# Side-chain changes in a nanobody against CbiX

The target was the cobalamin biosynthesis protein CbiX from Bacillota, possibly a single domain of it: MKEGIILLGHGSRREEANQEIHQMAKNIQERNPEGLYEVGFLSFGEPNIGDAAKRLIKKGVEKIIVMPMFLVTGNHIKRDIPSRLMMLKTTHPDVVFVLAKHFGPHPGILDIVEDRIKEAQAL

The starting nanobody was: QVQLVEYGGGSVQAGGYLRLSCVASGSINSSYIMGWYRQAPGKERELVASILSNGGANYADSVKGRFTISRDNAKNTVYLQMNSLKPEDTAVYYCAAFNIRNFNKEYWGQGTQVTVSS

The predicted pose of the binder on its target:
Amino acid sequence: MKEGIILLGHGSRREEANQEIHQMAKNIQERNPEGLYEVGFLSFGEPNIGDAAKRLIKKGVEKIIVMPMFLVTGNHIKRDIPSRLMMLKTTHPDVVFVLAKHFGPHPGILDIVEDRIKEAQAL
Amino acid sequence: QVQLVEYGGGSVQAGGYLRLSCVASGSINSSYIMGWYRQAPGKERELVASILSNGGANYADSVKGRFTISRDNAKNTVYLQMNSLKPEDTAVYYCAAFNIRNFNKEYWGQGTQVTVSS
């Protein structure tokens, strides 16, 4: 089953925030050249999650993993993303949609926290 | 295992109202989003309304302002209040539930007919 990944950001009218999501997508694509990655946004920003899904489907993707680029849980994790995926499943009934966990208290995130604190301590 | 049964379908004149209910048996929990779909003869099935375990609701544009989805967690029941009905609302209405982590884990009711005459 051919898989694709949507790196899903909230979306902001402030383009610099959206560009951080795009940069992360570029970086993970470089690490996994054979992977199929698209960026998507819930609110402001391009492409929206629907357009991101269409792009993957045009490439022959049969399973879409949605990766929420969110640090903590909230209404987007609990409400908005599931509602959008229900709509996408209705539009693309032959595609498998899976929602990955957001970052949360993952050990990798804790490593980043410690690194950033150390950088600040050296100032 | 989840089983869904729809109630409340029937015939009404345009401008009338109906209330559908969907009773879930088995384990429906916060891991599922529920909704109502409809399918008219010769048309594709469309999403009408959806509701999360916390009560958050979404509606198709064609029914916004006329239909209200709600749920009663104690009765394990989801409702669709349909007001200001139009002949275009005539369809079989299906209750559905999807796992929010894997939308291929899905359950459907058998459907209930709604007919709106002019």

The site comprised a target helix, running through Arg79, Pro82, Ser83, Met86, Lys89 and Thr90, and a neighbouring strand from Val96 to Leu99. The nanobody met the helix with its three CDR loops and part of its framework, while CDR3 also hydrogen-bonded to the strand's backbone.

All structures and binding outcomes here were computed from predicted interfaces, not measured. Numbering is sequential along each chain and follows no antibody scheme. Each round changed only the nanobody and was compared with the baseline, the best design up to that point.

## Round 1: Gly35→Asp + Asn58→Thr

This pair underperformed the starting design by a wide margin in silico, and no reliable complex was predicted. Gly35 in CDR1 had grazed target Met86, while Asn58 in CDR2 had hydrogen-bonded to target Ser83. Aspartate may have buried a charge beside methionine, or the shorter threonine may have fallen short of the serine.

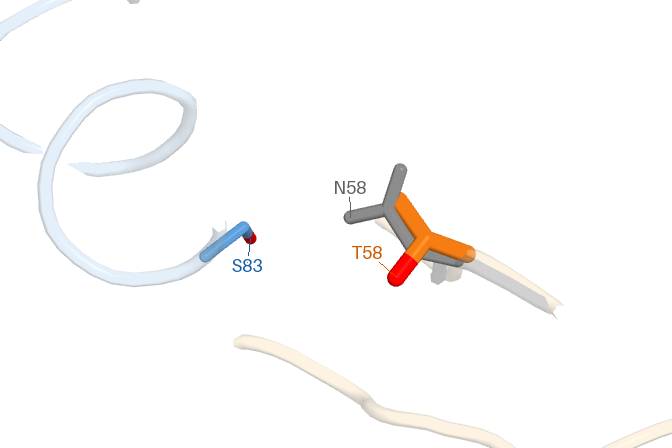
Asn58→Thr is laid onto the earlier pose near target Ser83, with the old side chain gray, the new one orange and the target blue. These views use one predicted model apiece and draw its polar contacts as dashes; the discussion ignores those that don't recur across predictions.

## Round 2: Gly35→Leu + Asn102→Val

The variant badly underperformed in silico, with no dependable binding pose. Asn102 in CDR3 had lightly touched target Val96, Phe97 and Val98. Both a charged and a hydrophobic replacement for Gly35 had now fared poorly, suggesting little room beside target Met86, although neither was tested alone.

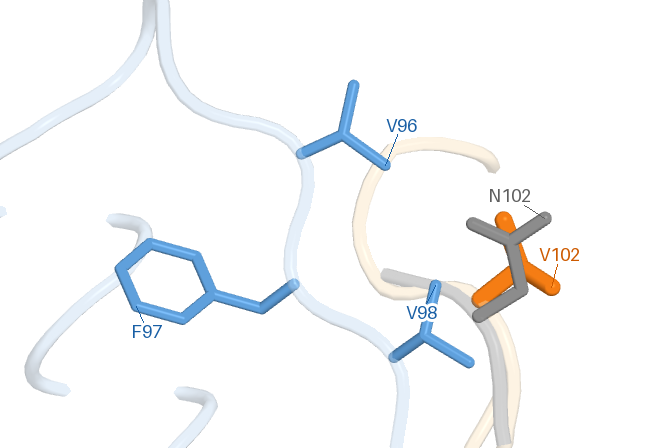
Asn102→Val is shown with target Val96, Phe97 and Val98.

## Round 3: Leu52→Tyr + Arg101→Ile

In silico, these changes underperformed severely and left the pose uncertain. Leu52 in CDR2 had rested against target Arg79 and Pro82, and Arg101 in CDR3 had hydrogen-bonded to the backbone of target Leu99. Tyrosine may have crowded the helix, or isoleucine may have disturbed the pairing with the strand.

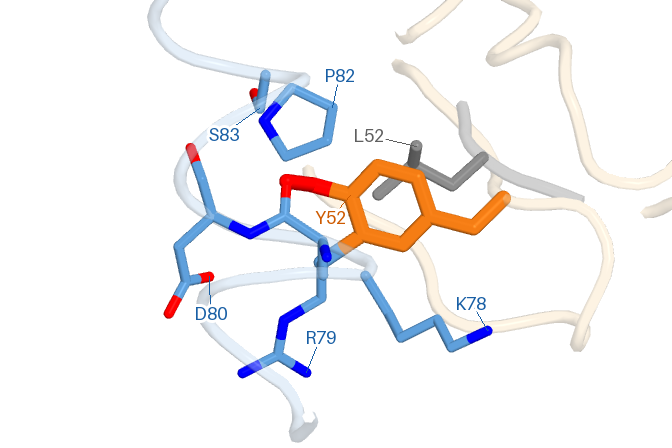
Leu52→Tyr is shown with target Lys78, Arg79, Asp80, Pro82 and Ser83.

## Round 4: Glu106→Gln

Glutamine outperformed glutamate in silico and entered the baseline. Both residues only brushed target Lys89 from CDR3. The contacts did not explain the gain, especially since removing a negative charge near lysine would not ordinarily be expected to help.

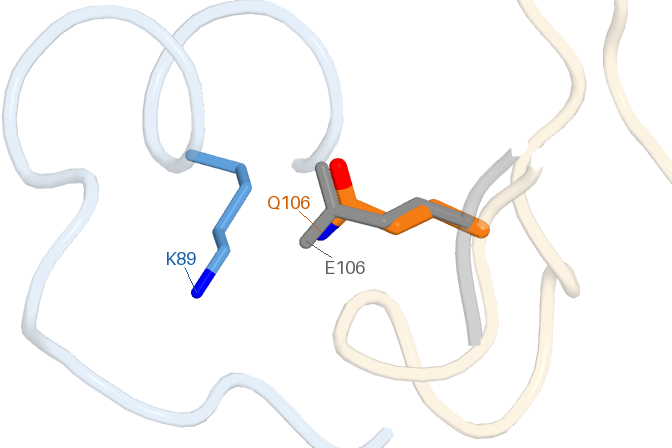
Glu106→Gln is shown beside target Lys89.

## Round 5: Gln106→Ile

Isoleucine underperformed heavily in silico, and the complex could no longer be placed with confidence. Glutamine's marginal contact with target Lys89 hardly accounted for so large a loss. A branched, nonpolar side chain may have suited this edge of CDR3 less well than either flexible, polar one.

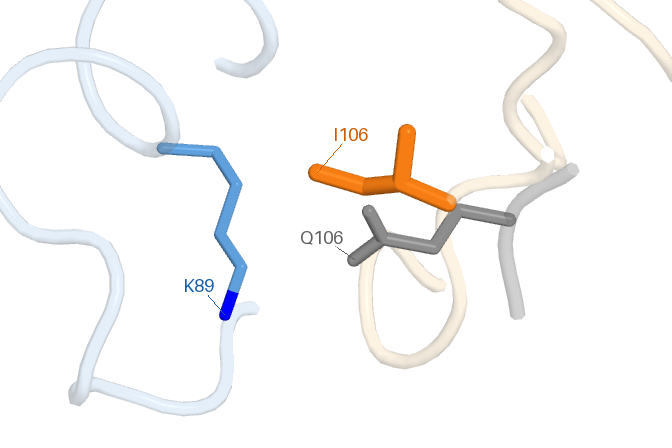
Gln106→Ile is laid onto the earlier pose beside target Lys89.

## Round 6: Leu52→Thr + Asn104→Asp

Together these outperformed the baseline in silico, and both were carried forward. Thr52 stayed against target Arg79 but lost leucine's contact with Pro82. In CDR3, Asp104 turned a hydrogen bond with target Lys89 into a salt bridge while remaining against Val96. The charge pair was a plausible source of the gain, but its share was not isolated.

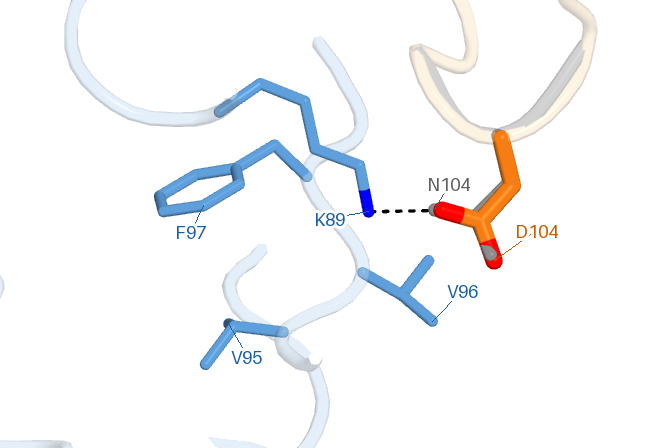
Asn104→Asp is shown with target Lys89, Val95, Val96 and Phe97.

## Round 7: Ile33→Leu + Asp104→Asn

This combination underperformed in silico. In CDR1, Ile33 had lain against target Pro82, Ser83 and Met86, and leucine lost the serine contact. Asn104 reduced the salt bridge with target Lys89 to a hydrogen bond. Either loss could have contributed.

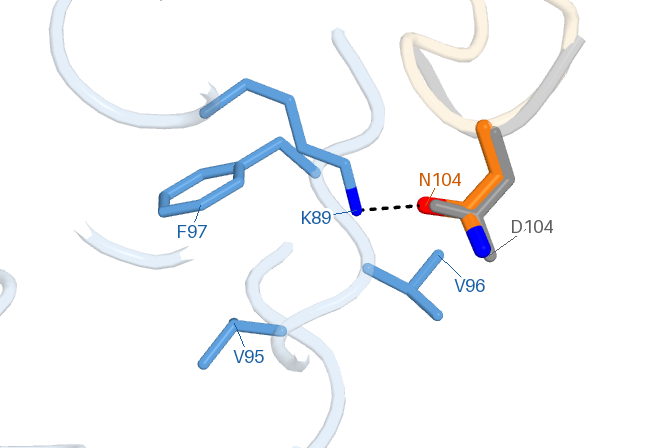
Asp104→Asn is shown with target Lys89, Val95, Val96 and Phe97.

## Round 8: Ile33→Leu

On its own, leucine underperformed the baseline greatly in silico. It again kept target Pro82 and Met86 but lost Ser83, suggesting that isoleucine's branching fitted this stretch of helix better. Because the loss exceeded that of the previous pair, round 7 could not be read as evidence against Asn104.

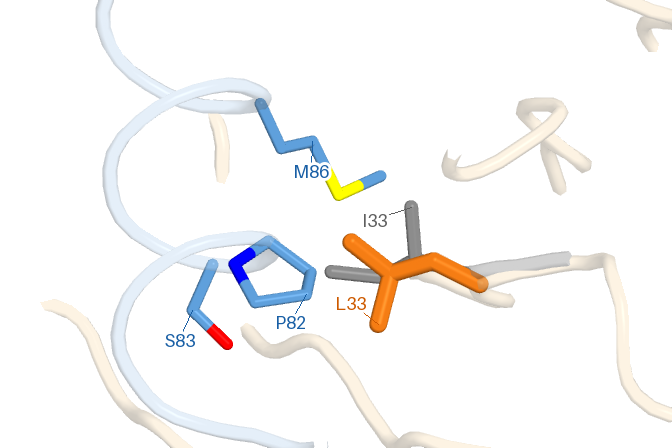
Ile33→Leu is shown with target Pro82, Ser83 and Met86.

## Round 9: Ile33→Val + Ile100→Phe

The baseline outperformed this variant in silico. Val33, like leucine, retained target Pro82 and Met86 without reaching Ser83, while Phe100 in CDR3 met target Pro82 as isoleucine had. Position 33 may need isoleucine's length as well as its branching, though the accompanying ring could also have caused the loss.

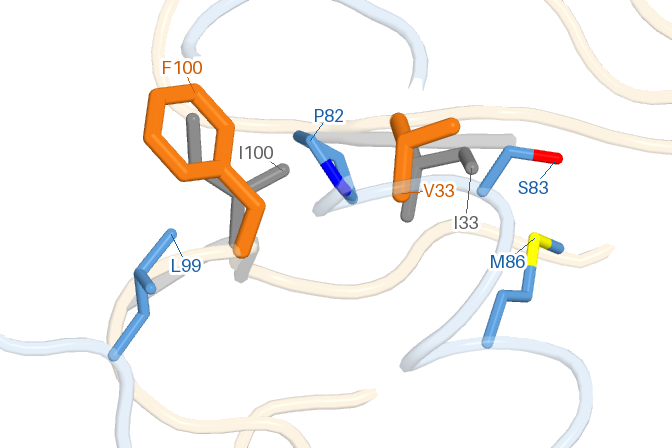
Ile33→Val + Ile100→Phe is shown with target Pro82, Ser83, Met86 and Leu99.

## Round 10: Thr52→Asn + Phe103→Ile

The pair underperformed drastically in silico and yielded no trustworthy pose. Thr52 had touched target Arg79. Phe103 in CDR3 had nestled among target Pro82, Leu85, Met86 and Lys89, with its backbone hydrogen-bonded to that of Phe97. The smaller isoleucine probably filled this space poorly, but Asn52 could not be excluded as a cause.

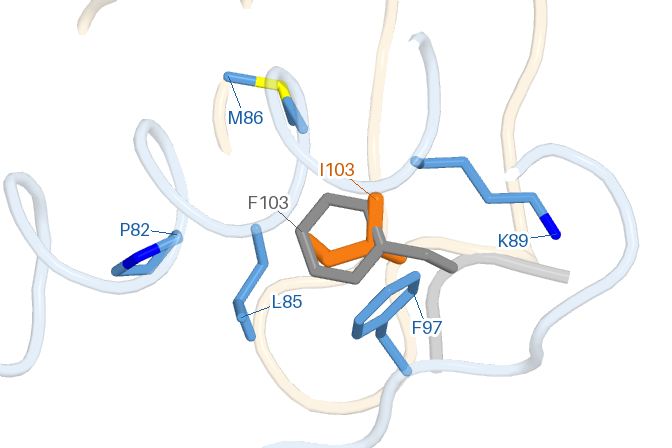
Phe103→Ile is shown with target Pro82, Leu85, Met86, Lys89 and Phe97.

## Round 11: Phe98→Trp

With tryptophan, the design underperformed sharply in silico and its binding geometry became uncertain. Phe98 in CDR3 had pressed against target Met86, which was also surrounded by nanobody Ile33, Tyr37, Leu47, Ser50 and Phe103. The larger indole probably overfilled this enclosure.

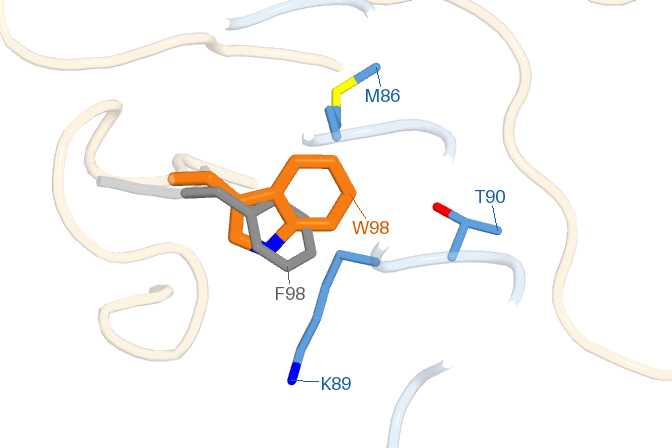
Phe98→Trp is shown with target Met86, Lys89 and Thr90.

## Round 12: Phe103→Arg

Arginine underperformed phenylalanine by far in silico, leaving no credible pose. The ring had covered a largely nonpolar patch formed by target Pro82, Leu85 and Met86. A flexible, positive side chain was presumably a poor match for that surface and for the adjacent target Lys89.

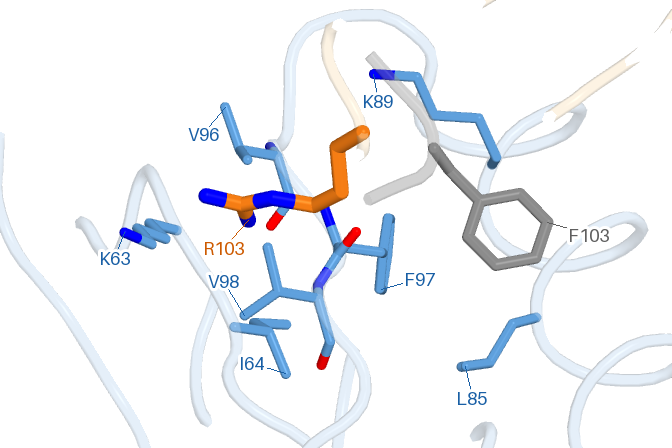
Phe103→Arg is laid onto the earlier pose among target Lys63, Ile64, Leu85, Lys89, Val96, Phe97 and Val98.

## Round 13: Asn54→Asp + Gly56→Phe

These CDR2 changes strongly outperformed the baseline in silico and were both retained. Asn54 had made a hydrogen bond involving backbone with target Arg79, which Gly56 had only skimmed. Now Asp54 lay against that arginine and formed a salt bridge, while Phe56 also leaned on it. Arginine accommodates both a carboxylate and an aromatic ring well, so the two may have cooperated, though neither was tested separately.

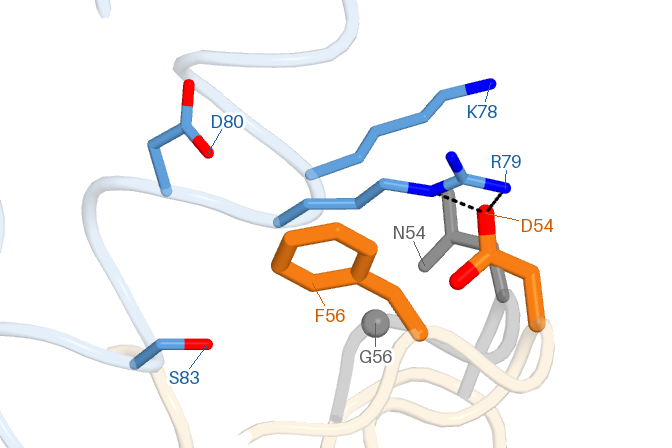
Asn54→Asp + Gly56→Phe is shown with target Lys78, Arg79, Asp80 and Ser83.

## Round 14: Ile100→Leu

Leucine underperformed in silico. Both isomers contacted target Pro82, so the contacts offered no explanation. Isoleucine's branch near the backbone may have supported the shape of CDR3, an idea consistent with the earlier Phe100 variant.

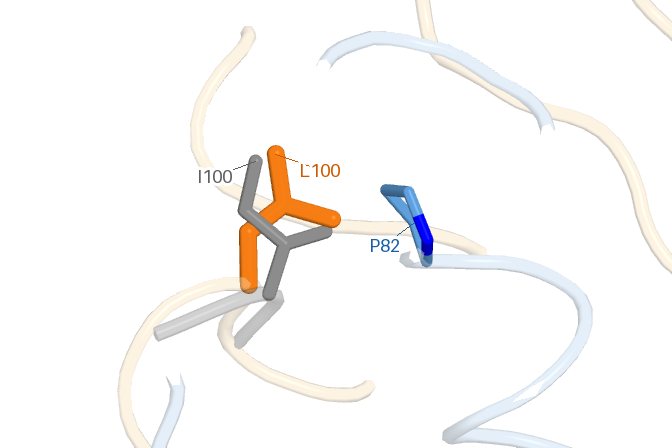
Ile100→Leu is shown against target Pro82.

## Round 15: Asn102→Asp + Asp104→His

In silico, this variant underperformed by a large margin. Asn102 had by now settled against target Val98, whereas aspartate only skirted Val96, Phe97 and Val98. His104 kept target Val96 but gave up the salt bridge to Lys89. Looser contact with the strand and the missing charge pair could each have mattered.

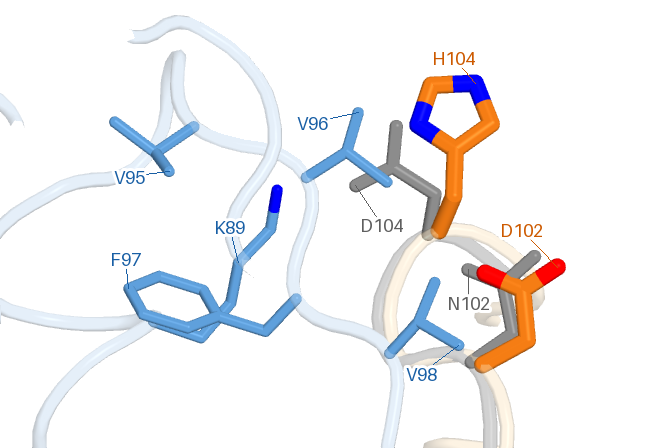
Asn102→Asp + Asp104→His is shown with target Lys89, Val95, Val96, Phe97 and Val98.

## Round 16: Phe103→Tyr

Tyrosine roughly matched the baseline in silico, and phenylalanine was kept. The new ring preserved contacts with target Leu85, Met86 and Lys89, along with the backbone hydrogen bond to Phe97. It exchanged contact with target Pro82 for packing against Phe97, apparently an even trade.

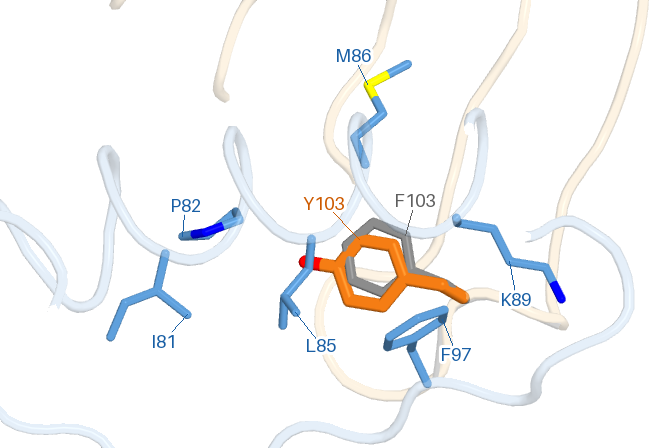
Phe103→Tyr is shown with target Ile81, Pro82, Leu85, Met86, Lys89 and Phe97.

## The final design

The best design carried Leu52→Thr + Asn54→Asp + Gly56→Phe + Asn104→Asp + Glu106→Gln. It far outperformed the starting nanobody in silico, and its interface was predicted with confidence.

Its sequence was: QVQLVEYGGGSVQAGGYLRLSCVASGSINSSYIMGWYRQAPGKERELVASITSDGFANYADSVKGRFTISRDNAKNTVYLQMNSLKPEDTAVYYCAAFNIRNFDKQYWGQGTQVTVSS

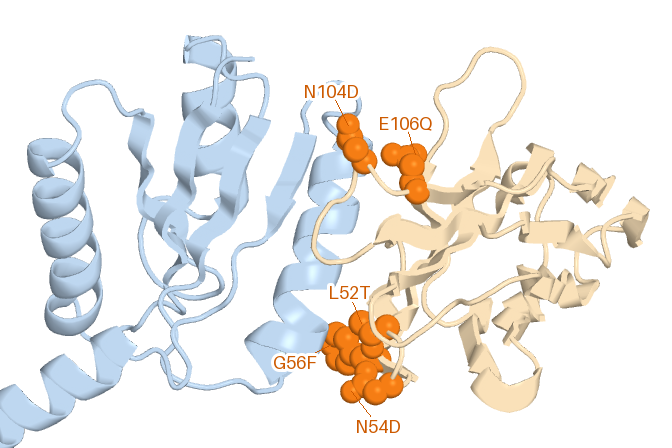
The whole final complex is shown with the target pale blue, the nanobody pale orange and the side chains that differ from the start as orange spheres.

## What this target wants from a binder

The predictions favored a close, mostly hydrophobic fit around target Met86, supplied by nanobody Ile33, Tyr37, Leu47, Ser50 and Phe98, with Ile100 against target Pro82. Position 103 was best served by phenylalanine or tyrosine between helix and strand, with the CDR3 backbone bonded to target Phe97 and Leu99.

Around this core, they favored designs that complemented the target's positive charges: Asp54 and Phe56, alongside Thr52, at target Arg79, and Asp104 at target Lys89. These preferences came from paired changes. Glutamine was preferred at nanobody position 106, for reasons the contacts left open.

The predictions disfavored tryptophan at nanobody position 98, arginine at 103, isoleucine at 106, and leucine at 33 or 100. Less directly, they argued against adding a side chain at Gly35.